# Point mutations in a minibinder for the bacterial endoribonuclease YbeY

The starting design was an 86-residue minibinder that lay against bacterial YbeY with its second and third helices. All structures and binding changes here were predicted by computation, and none was confirmed by measurement.

Target sequence: MSAILDLQLASDSADIPKQQDMQLWLDTLLSHQQLNKKEITVRIVDEAEIQQLNQQYRGKDKSTNVLSFPFEMPELVMPDGVHMDESISDFLGDIVVCTQVVKLESQQQNKLLAHHWAHMLIHGTLHLLGYDHIEDQDAEEMEGIEIAILQKLGIDDPYQNH

Starting binder: SIEDKLSEEELKTYKENRKVADKVVEEEIKEIPDDFSEELKKYLKINIVILAEAILIQFKLFPAPVFPDFAKSKLRRLREKFRKLQ

Modelled complex:
């Protein structure tokens, strides 16, 4: 099972993970969720762009670590004998990640930078799948899935306290 | 989640944004390779329009008139998906 990663590099930061690492994290997530053939856009940006997007789409004129934009693939018109669900991978949506905020948070939380990146991509992608953590029960479910996926990657529970 | 229909206020914004989207669609149609079959070109043109409309609706473009630049890649990605059918 594999994710289709549409990587958009809109930052010159040296702290961006390698594409192969991001591919592994997303493949592990899709495998855990028993999904395949999902295309995920990961746009990696600096503070200025994510602040602009946060203002435009969330009404908050400030930086954040990740923005998630779920997408519902419309029904396409296909040639005779071609079935969309067998032939065309589905757009799951977009996650926009700010390199500077991820780095700052990893330092503040005393986490390896790569581990915090993995958590941010998994967290953002679970939002594309419809998970949230507004209510306590929903947060417990989502965090449990995050922990399980990260453990398969050899990454410690990101929610444990010091 | 995707909204199934637009409010009256969203419809006014959609109509204004549609003019920008029509130009984006026209530009993407120009990028369809000449080596695609005529049948494949026909369906791809139809689906570029369908996908552009889905992008407008689901991103609820505010303020108008703006088509989301980072989502334009979906039109290019659709073309690449259709290339694999050939």
């Amino acid at each position: 099972m594999s994710a289709i990663l549409d990587l958009q590099l809109a930052s010159d930061s040296a702290d961006i993970p390698k594409q192969q690492d991001m591919q592994l994290w997303l493949d592990t997530l899709l495998s855990h969720q028993q999904l395949n053939k999902k295309e995920i856009t990961v746009r990696i940006v600096d503070e200025a762009e994510i602040q602009q997007l946060n203002q435009q789409y969330r009404g908050k004129d400030k930086s954040t670590n990740v923005l998630s934009f779920p997408f519902e693939m419309p029904e396409l018109v296909m040639p005779d004998g071609v079935h969309m669900d067998e032939s065309i991978s589905d757009f799951l949506g977009d996650i926009v990640v700010c390199t500077q905020v991820v780095k700052l948070e990893s330092q503040q939380q005393n986490k390896l930078l790569a581990h915090h990146w993995a958590h941010m991509l998994i967290h953002g992608t679970l939002h594309l799948l419809g998970y949230d953590h507004i209510e306590d029960q929903d947060a417990e479910e989502m965090e449990g899935i995050e922990i399980a996926i990260l453990q398969k990657l050899g990454i410690d529970d990101p929610y444990q306290n010091h | 989640s995707i909204e199934d229909k637009l409010s009256e206020e969203e419809l006014k914004t959609y109509k204004e944004n549609r003019k920008v989207a029509d130009k984006v669609v026209e530009e993407e149609i120009k990028e369809i390779p000449d080596d695609f079959s005529e049948e494949l070109k026909k369906y791809l043109k139809i689906n570029i329009v369908i996908l552009a409309e889905a992008i407008l609706i689901q991103f609820k473009l505010f303020p108008a008139p703006v088509f989301p630049d980072f989502a334009k890649s979906k039109l290019r990605r659709l073309r690449e998906k259709f290339r694999k059918l050939q």

Helix 2 of the binder ran along the target loop from Phe71 to Pro79, making mostly nonpolar contacts. Helix 3 faced the target's strands, where binder Lys74 paired with Asp94, Arg76 with Asp6, and Arg77 and Lys81 with Glu39. Each design below was built on, and compared with, the best one up to that point, called the reference. All mutations were in the binder.

## Phe59 to Leu and Lys81 to Phe

Together, Phe59 to Leu and Lys81 to Phe did essentially nothing to predicted binding. Leu59 kept the contacts with target Tyr57 and Phe69. Phe81 gave up the salt bridge to target Glu39 and hydrogen bonds to Ser89, but packed against Met78, Val82 and Ile88. Nonpolar gains may have offset polar losses. The starting design remained the reference.

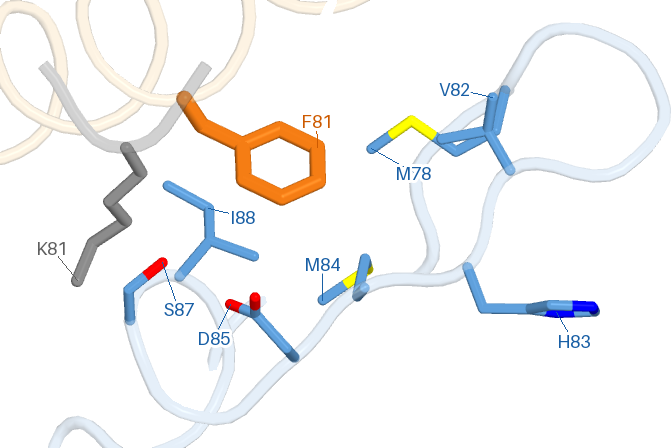
Lys81 to Phe near target Met78, Val82 and Ile88, with the old side chain gray, the new one orange and target residues blue. In every panel, a dashed line is a polar contact in that particular model; the text goes by what most predictions agree on, which may be fewer bonds.

## Leu51 to Phe

Leu51 was changed to Phe, with no net effect on computed binding. The ring kept target Phe71, Pro74 and Phe91 and also reached Met73 and Leu76, while binder Ile55 lost touch with Phe71. The site apparently had room for a larger hydrophobe without rewarding it, so leucine stayed.

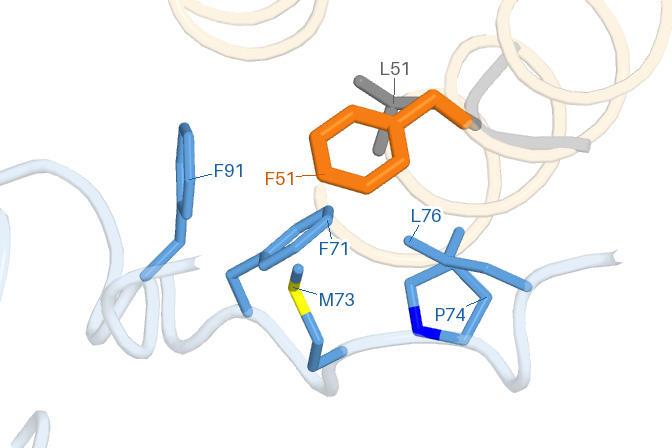
Leu51 to Phe among target Phe71, Met73, Pro74, Leu76 and Phe91.

## Phe82 to Tyr

The Phe82 to Tyr mutation hurt predicted binding badly. Phe82, in helix 3, had rested on target Met78 and Ile88. Tyrosine instead hydrogen bonded to target Asp85 in a shifted pose, and binder Tyr43 lost Val77, Met78 and Pro79. The added hydroxyl probably suited this greasy patch poorly.

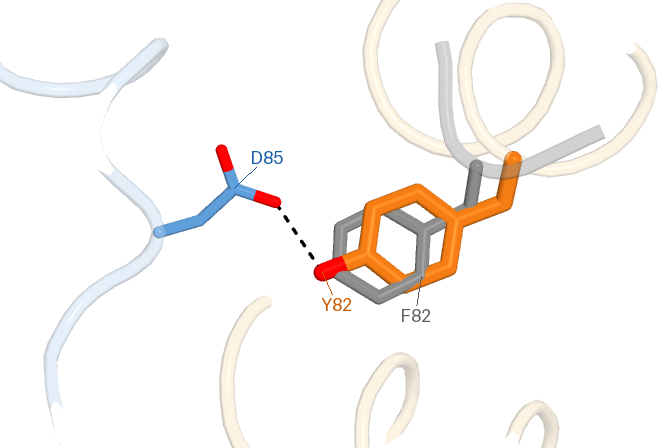
Phe82 to Tyr beside target Asp85, with the earlier binder superimposed on the new pose.

## Ala54 to Ser

After Ala54 to Ser, modelled binding was better than that of the reference. Alanine had touched target Phe71 and Pro74, whereas serine touched only Pro74. Elsewhere, binder Leu61 gained target Tyr57 and binder Phe70 lost Leu53. These contacts did not clearly explain the gain. This design became the reference.

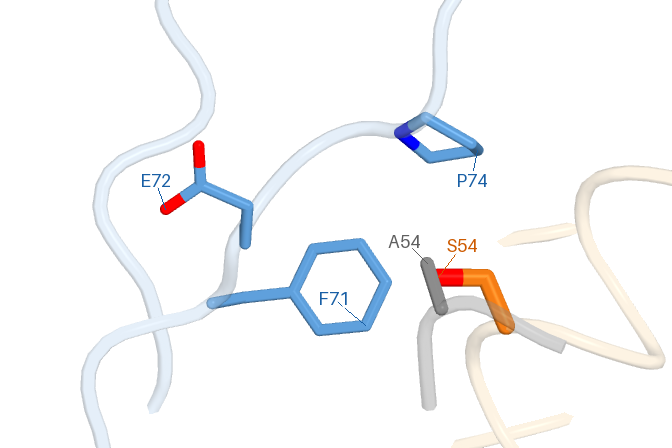
Ala54 to Ser near target Phe71, Glu72 and Pro74.

## Ile50 to Lys

Once Ile50 to Lys was introduced, the predicted interaction weakened. Lysine left target Pro74 to hydrogen bond with the Glu75 backbone and touch Val77. A branched hydrocarbon on the proline ring was probably worth more than a polar contact from a flexible side chain.

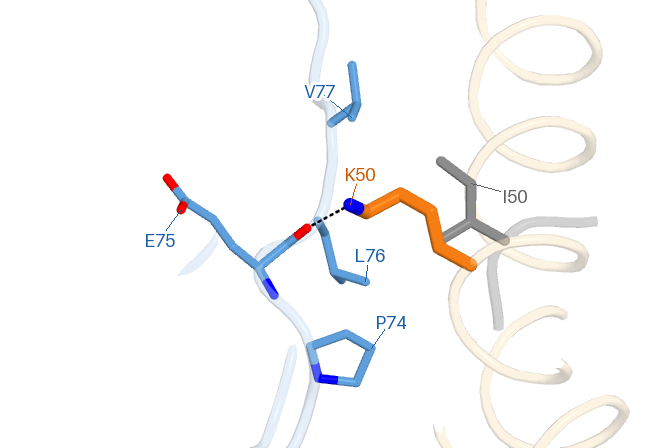
Ile50 to Lys along target Pro74, Glu75, Leu76 and Val77.

## Gln58 to Glu and Lys74 to His

With Gln58 to Glu and Lys74 to His, the binder was expected to hold less tightly. Glu58 lost the packing on target Phe71 and Glu72 and, lacking an amide donor, the hydrogen bond to the Glu72 backbone. His74 stayed against target Phe71 and Phe91, but its link to Asp94 went from salt bridge to hydrogen bond. Either mutation could have been responsible.

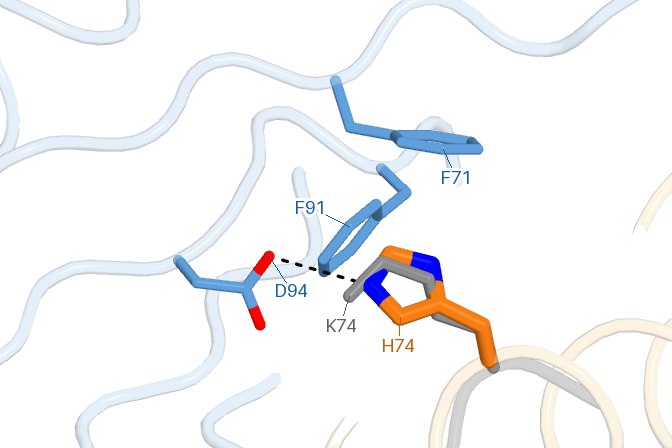
Lys74 to His beside target Phe71, Phe91 and Asp94.

## Arg76 to Val

Arg76 to Val reduced predicted binding. The arginine had formed a salt bridge with target Asp6, while the short, uncharged valine made no lasting contact. Binder Leu85 also lost target Val82. The missing charge may have mattered, as may valine's weaker tendency to form helices.

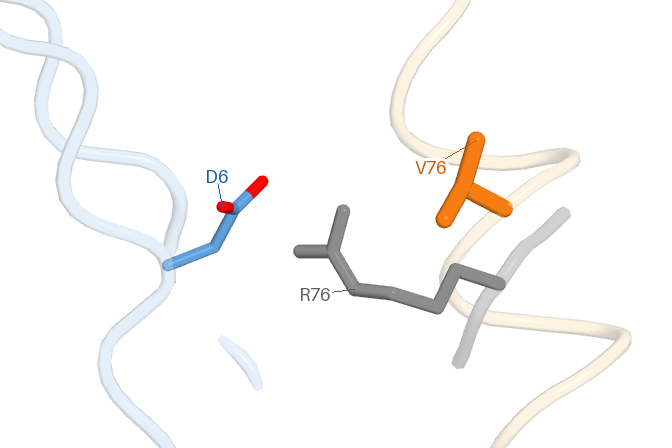
Arg76 to Val opposite target Asp6.

## Leu78 to Thr

Leu78 was replaced by Thr, and computed binding suffered. Leucine had only grazed target Leu76, and threonine only grazed Phe91, so direct contacts explained little. A smaller, polar residue may have supported the packing around helix 3 less well.

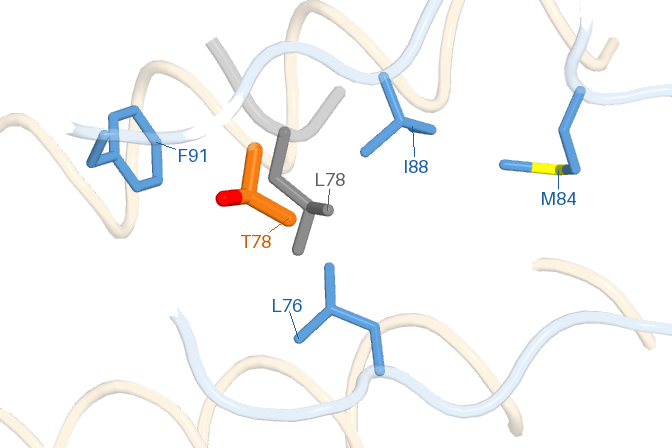
Leu78 to Thr near target Leu76, Met84, Ile88 and Phe91.

## Lys74 to Arg

The Lys74 to Arg mutation was very damaging to predicted binding. Arginine kept the contacts with target Phe71, Phe91 and Asp94 and added a hydrogen bond to the Phe69 backbone. However, binder Ile55 and Gln58 came off Phe71, and Gln58 traded its backbone partner Glu72 for Pro70. The bulkier head group may have disturbed helix 2.

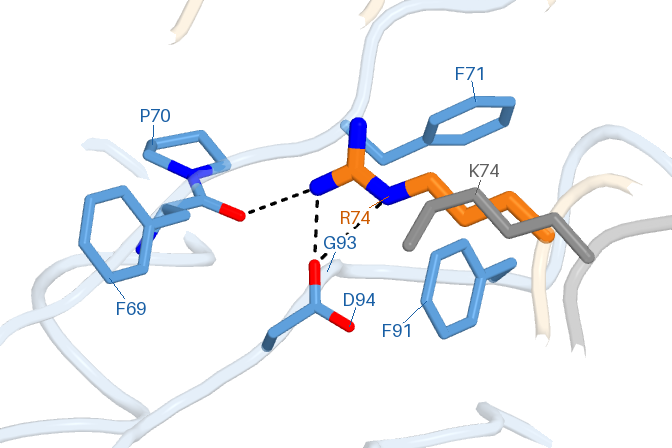
Lys74 to Arg among target Phe69, Phe71, Phe91 and Asp94.

## Lys74 to Arg and Arg77 to Lys

With both Lys74 to Arg and Arg77 to Lys, modelled binding was far worse than that of the reference. Lys77 made salt bridges to target Asp6 and Glu39 and a hydrogen bond to Thr41. Arg74 again bonded to the target backbone, and binder Ile55 and Gln58 again lost Phe71, as did Phe59. The extra polar contacts did not rescue Arg74.

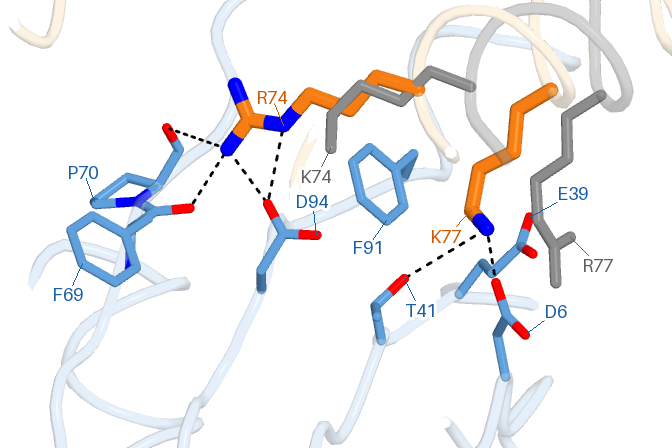
Lys74 to Arg and Arg77 to Lys facing target Asp6, Glu39, Thr41 and Asp94.

## Asn47 to Val and Ser54 to Leu

Once Asn47 to Val and Ser54 to Leu were introduced, the predicted interaction weakened sharply. No reliable pose emerged, so the new contacts were unknown. Valine could not replace the asparagine's hydrogen bond to the target Val77 backbone, and leucine may have been too large beside target Pro74. Neither effect was isolated.

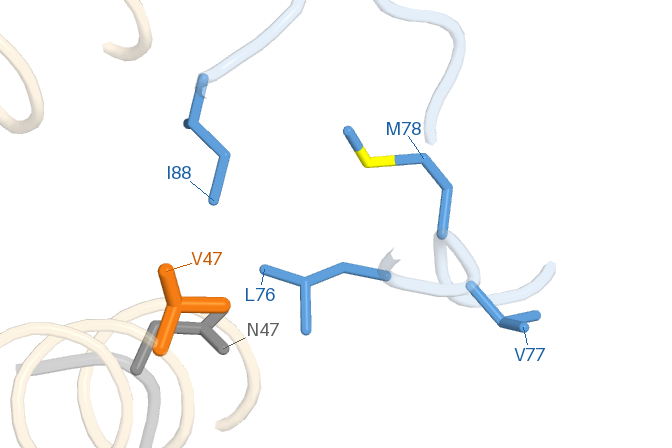
Asn47 to Val near target Leu76, Val77, Met78 and Ile88.

## Lys74 to Val and Arg77 to Tyr

The design with Lys74 to Val and Arg77 to Tyr was expected to bind far less tightly. The pose shifted: Val74 lay against target Met73 and Ile88, with no Asp94 salt bridge, and Tyr77 moved from Asp6 and Glu39 to Met84, Asp85 and Ile88. Removing both positive charges plausibly released helix 3 from the acidic strands.

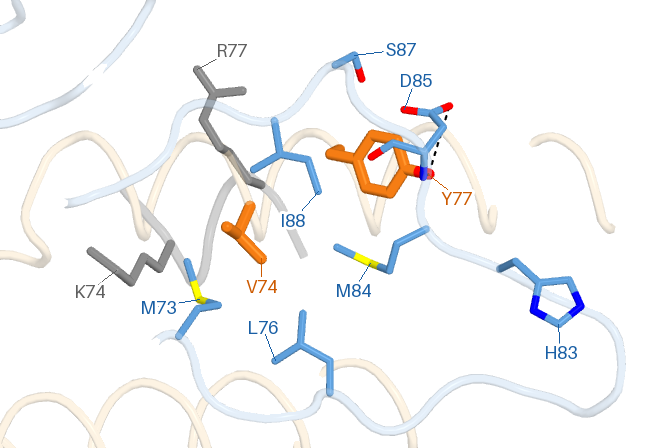
Lys74 to Val and Arg77 to Tyr near target Met73, Asp85 and Ile88, with the earlier binder superimposed on the new pose.

## Leu51 to Val

Leu51 to Val lowered predicted binding. The shorter side chain still touched target Pro74 but no longer reached Phe71 or Met73. Since phenylalanine had been tolerated, this position seemed to need at least the reach of leucine.

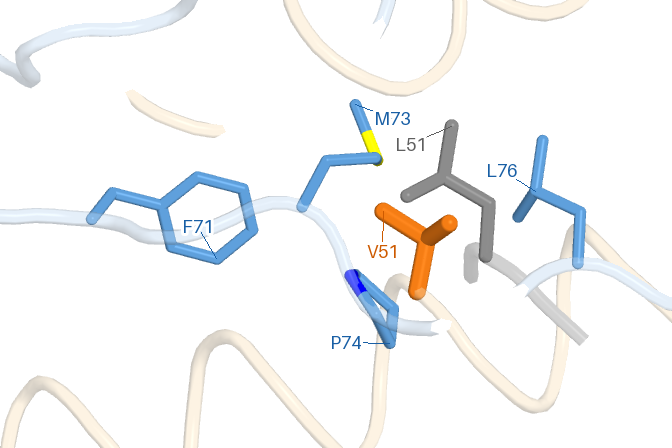
Leu51 to Val among target Phe71, Met73, Pro74 and Leu76.

## Phe70 to Ile

Phe70 was changed to Ile, and computed binding improved. The ring had sat against target Gln8, Thr41, Arg43 and Asp94, whereas isoleucine only brushed that surface. Binder Arg76 also lost its salt bridge to Asp6, so that pair was evidently dispensable here. The contacts offered no clear gain, though a large aromatic may have fitted these polar residues poorly. This became the reference, carrying Ser54 and Ile70.

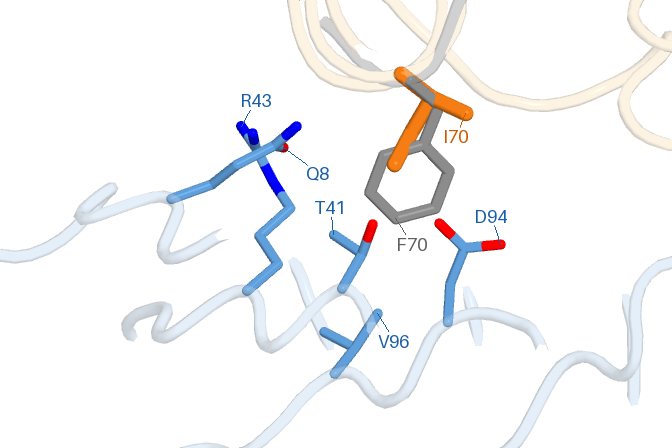
Phe70 to Ile over target Gln8, Thr41, Arg43 and Asp94.

## Leu61 to Tyr

The Leu61 to Tyr mutation hurt predicted binding. Both residues, in the loop after helix 2, packed against target Tyr57. With tyrosine, however, the backbone hydrogen bonds from binder positions 61 and 62 to Tyr57 disappeared, along with Phe62's packing there. The larger ring probably displaced the loop.

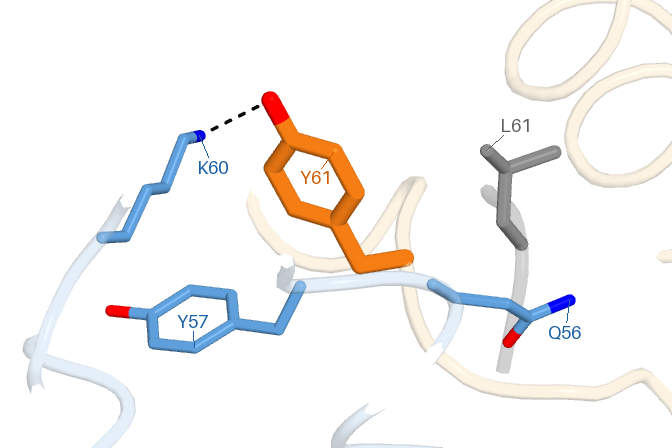
Leu61 to Tyr beside target Gln56, Tyr57 and Lys60.

## Leu78 to Ile

After Leu78 to Ile, modelled binding was on par with the reference. Isoleucine packed against target Leu76, which leucine had only skimmed. Given the threonine result, hydrophobic bulk seemed more important here than branching. Leucine was retained.

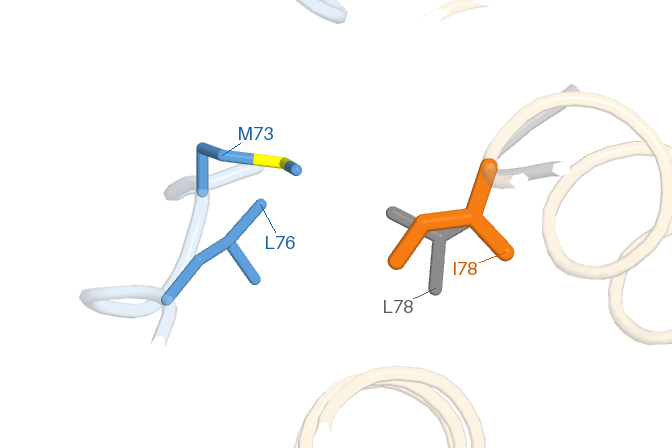
Leu78 to Ile near target Met73 and Leu76.

## Lys74 to Gln

Once Lys74 to Gln was introduced, the predicted interaction weakened greatly. Glutamine kept target Phe91 but lost Phe71 and the Asp94 salt bridge, and binder Asp69 lost target Gln8 and Arg43. Since arginine had also fared badly, the site appeared to need both lysine's charge and its slender shape.

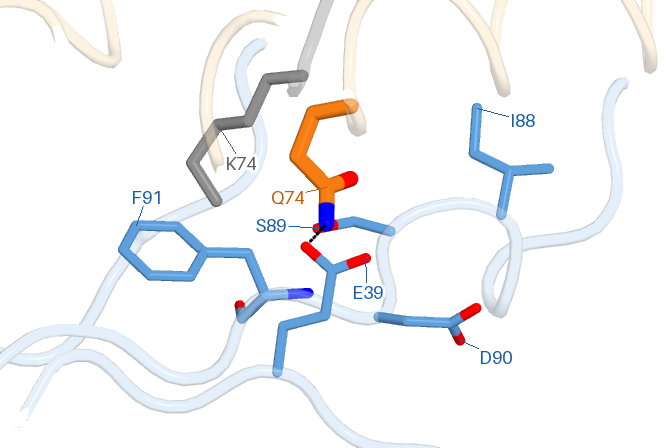
Lys74 to Gln near target Glu39, Ile88 and Phe91, with the earlier binder superimposed on the new pose.

## Phe59 to Arg and Lys84 to Asn

With Phe59 to Arg and Lys84 to Asn, the binder was expected to hold more tightly. Arg59 kept the contact with target Phe71, packed against Phe69, hydrogen bonded to the Phe69 and Pro70 backbones, and formed a salt bridge with Asp94. Lys84 had only grazed target Ser87 and Ile88, and Asn84 made no lasting contact. The contacts pointed to Arg59, but neither mutation was tested alone. Both were kept.

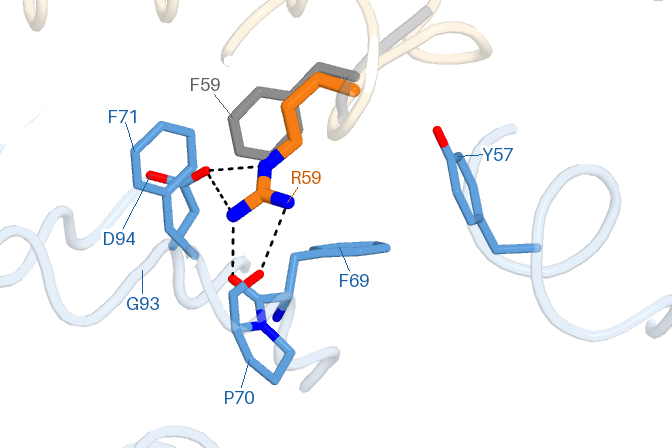
Phe59 to Arg among target Phe69, Pro70, Phe71 and Asp94.

## What the predictions favor against YbeY

The best design combined Ala54 to Ser, Phe59 to Arg, Phe70 to Ile and Lys84 to Asn. It had a confidently modelled interface and was predicted to bind far better than the start.

Final binder: SIEDKLSEEELKTYKENRKVADKVVEEEIKEIPDDFSEELKKYLKINIVILAESILIQRKLFPAPVFPDIAKSKLRRLREKFRNLQ

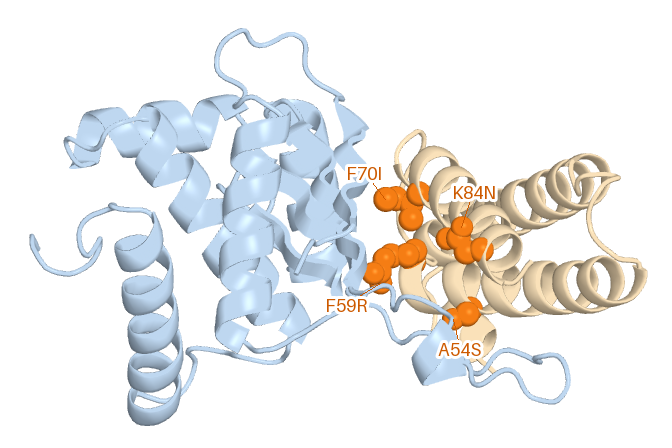
The final complex, with the target pale blue, the binder pale orange and side chains that differ from the start as orange spheres.

Along the target loop from Phe71 to Pro79, the predictions favored nonpolar binder residues: Ile50, Leu or Phe at 51, and Phe82, with Leu or Ile at the peripheral position 78. They favored serine over alanine at 54. Binder Asn47 and Gln58 supplied hydrogen bonds to this loop's backbone, and designs replacing them did worse, though always alongside another mutation. Binder Leu61 suited the loop at target Tyr57.

Against the target's strands, the predictions favored lysine at binder position 74, between Phe71, Phe91 and Asp94, and isoleucine over phenylalanine at 70. Arg59 probably helped by also pairing with Asp94, while Arg77 and Lys81 met Glu39 in the best design.

The predictions argued against replacing Lys74, even with arginine, and against Lys at 50, Val at 51 or 76, Thr at 78, and Tyr at 61 or 82. New hydrogen bonds generally did not pay when they cost existing packing on the target loop.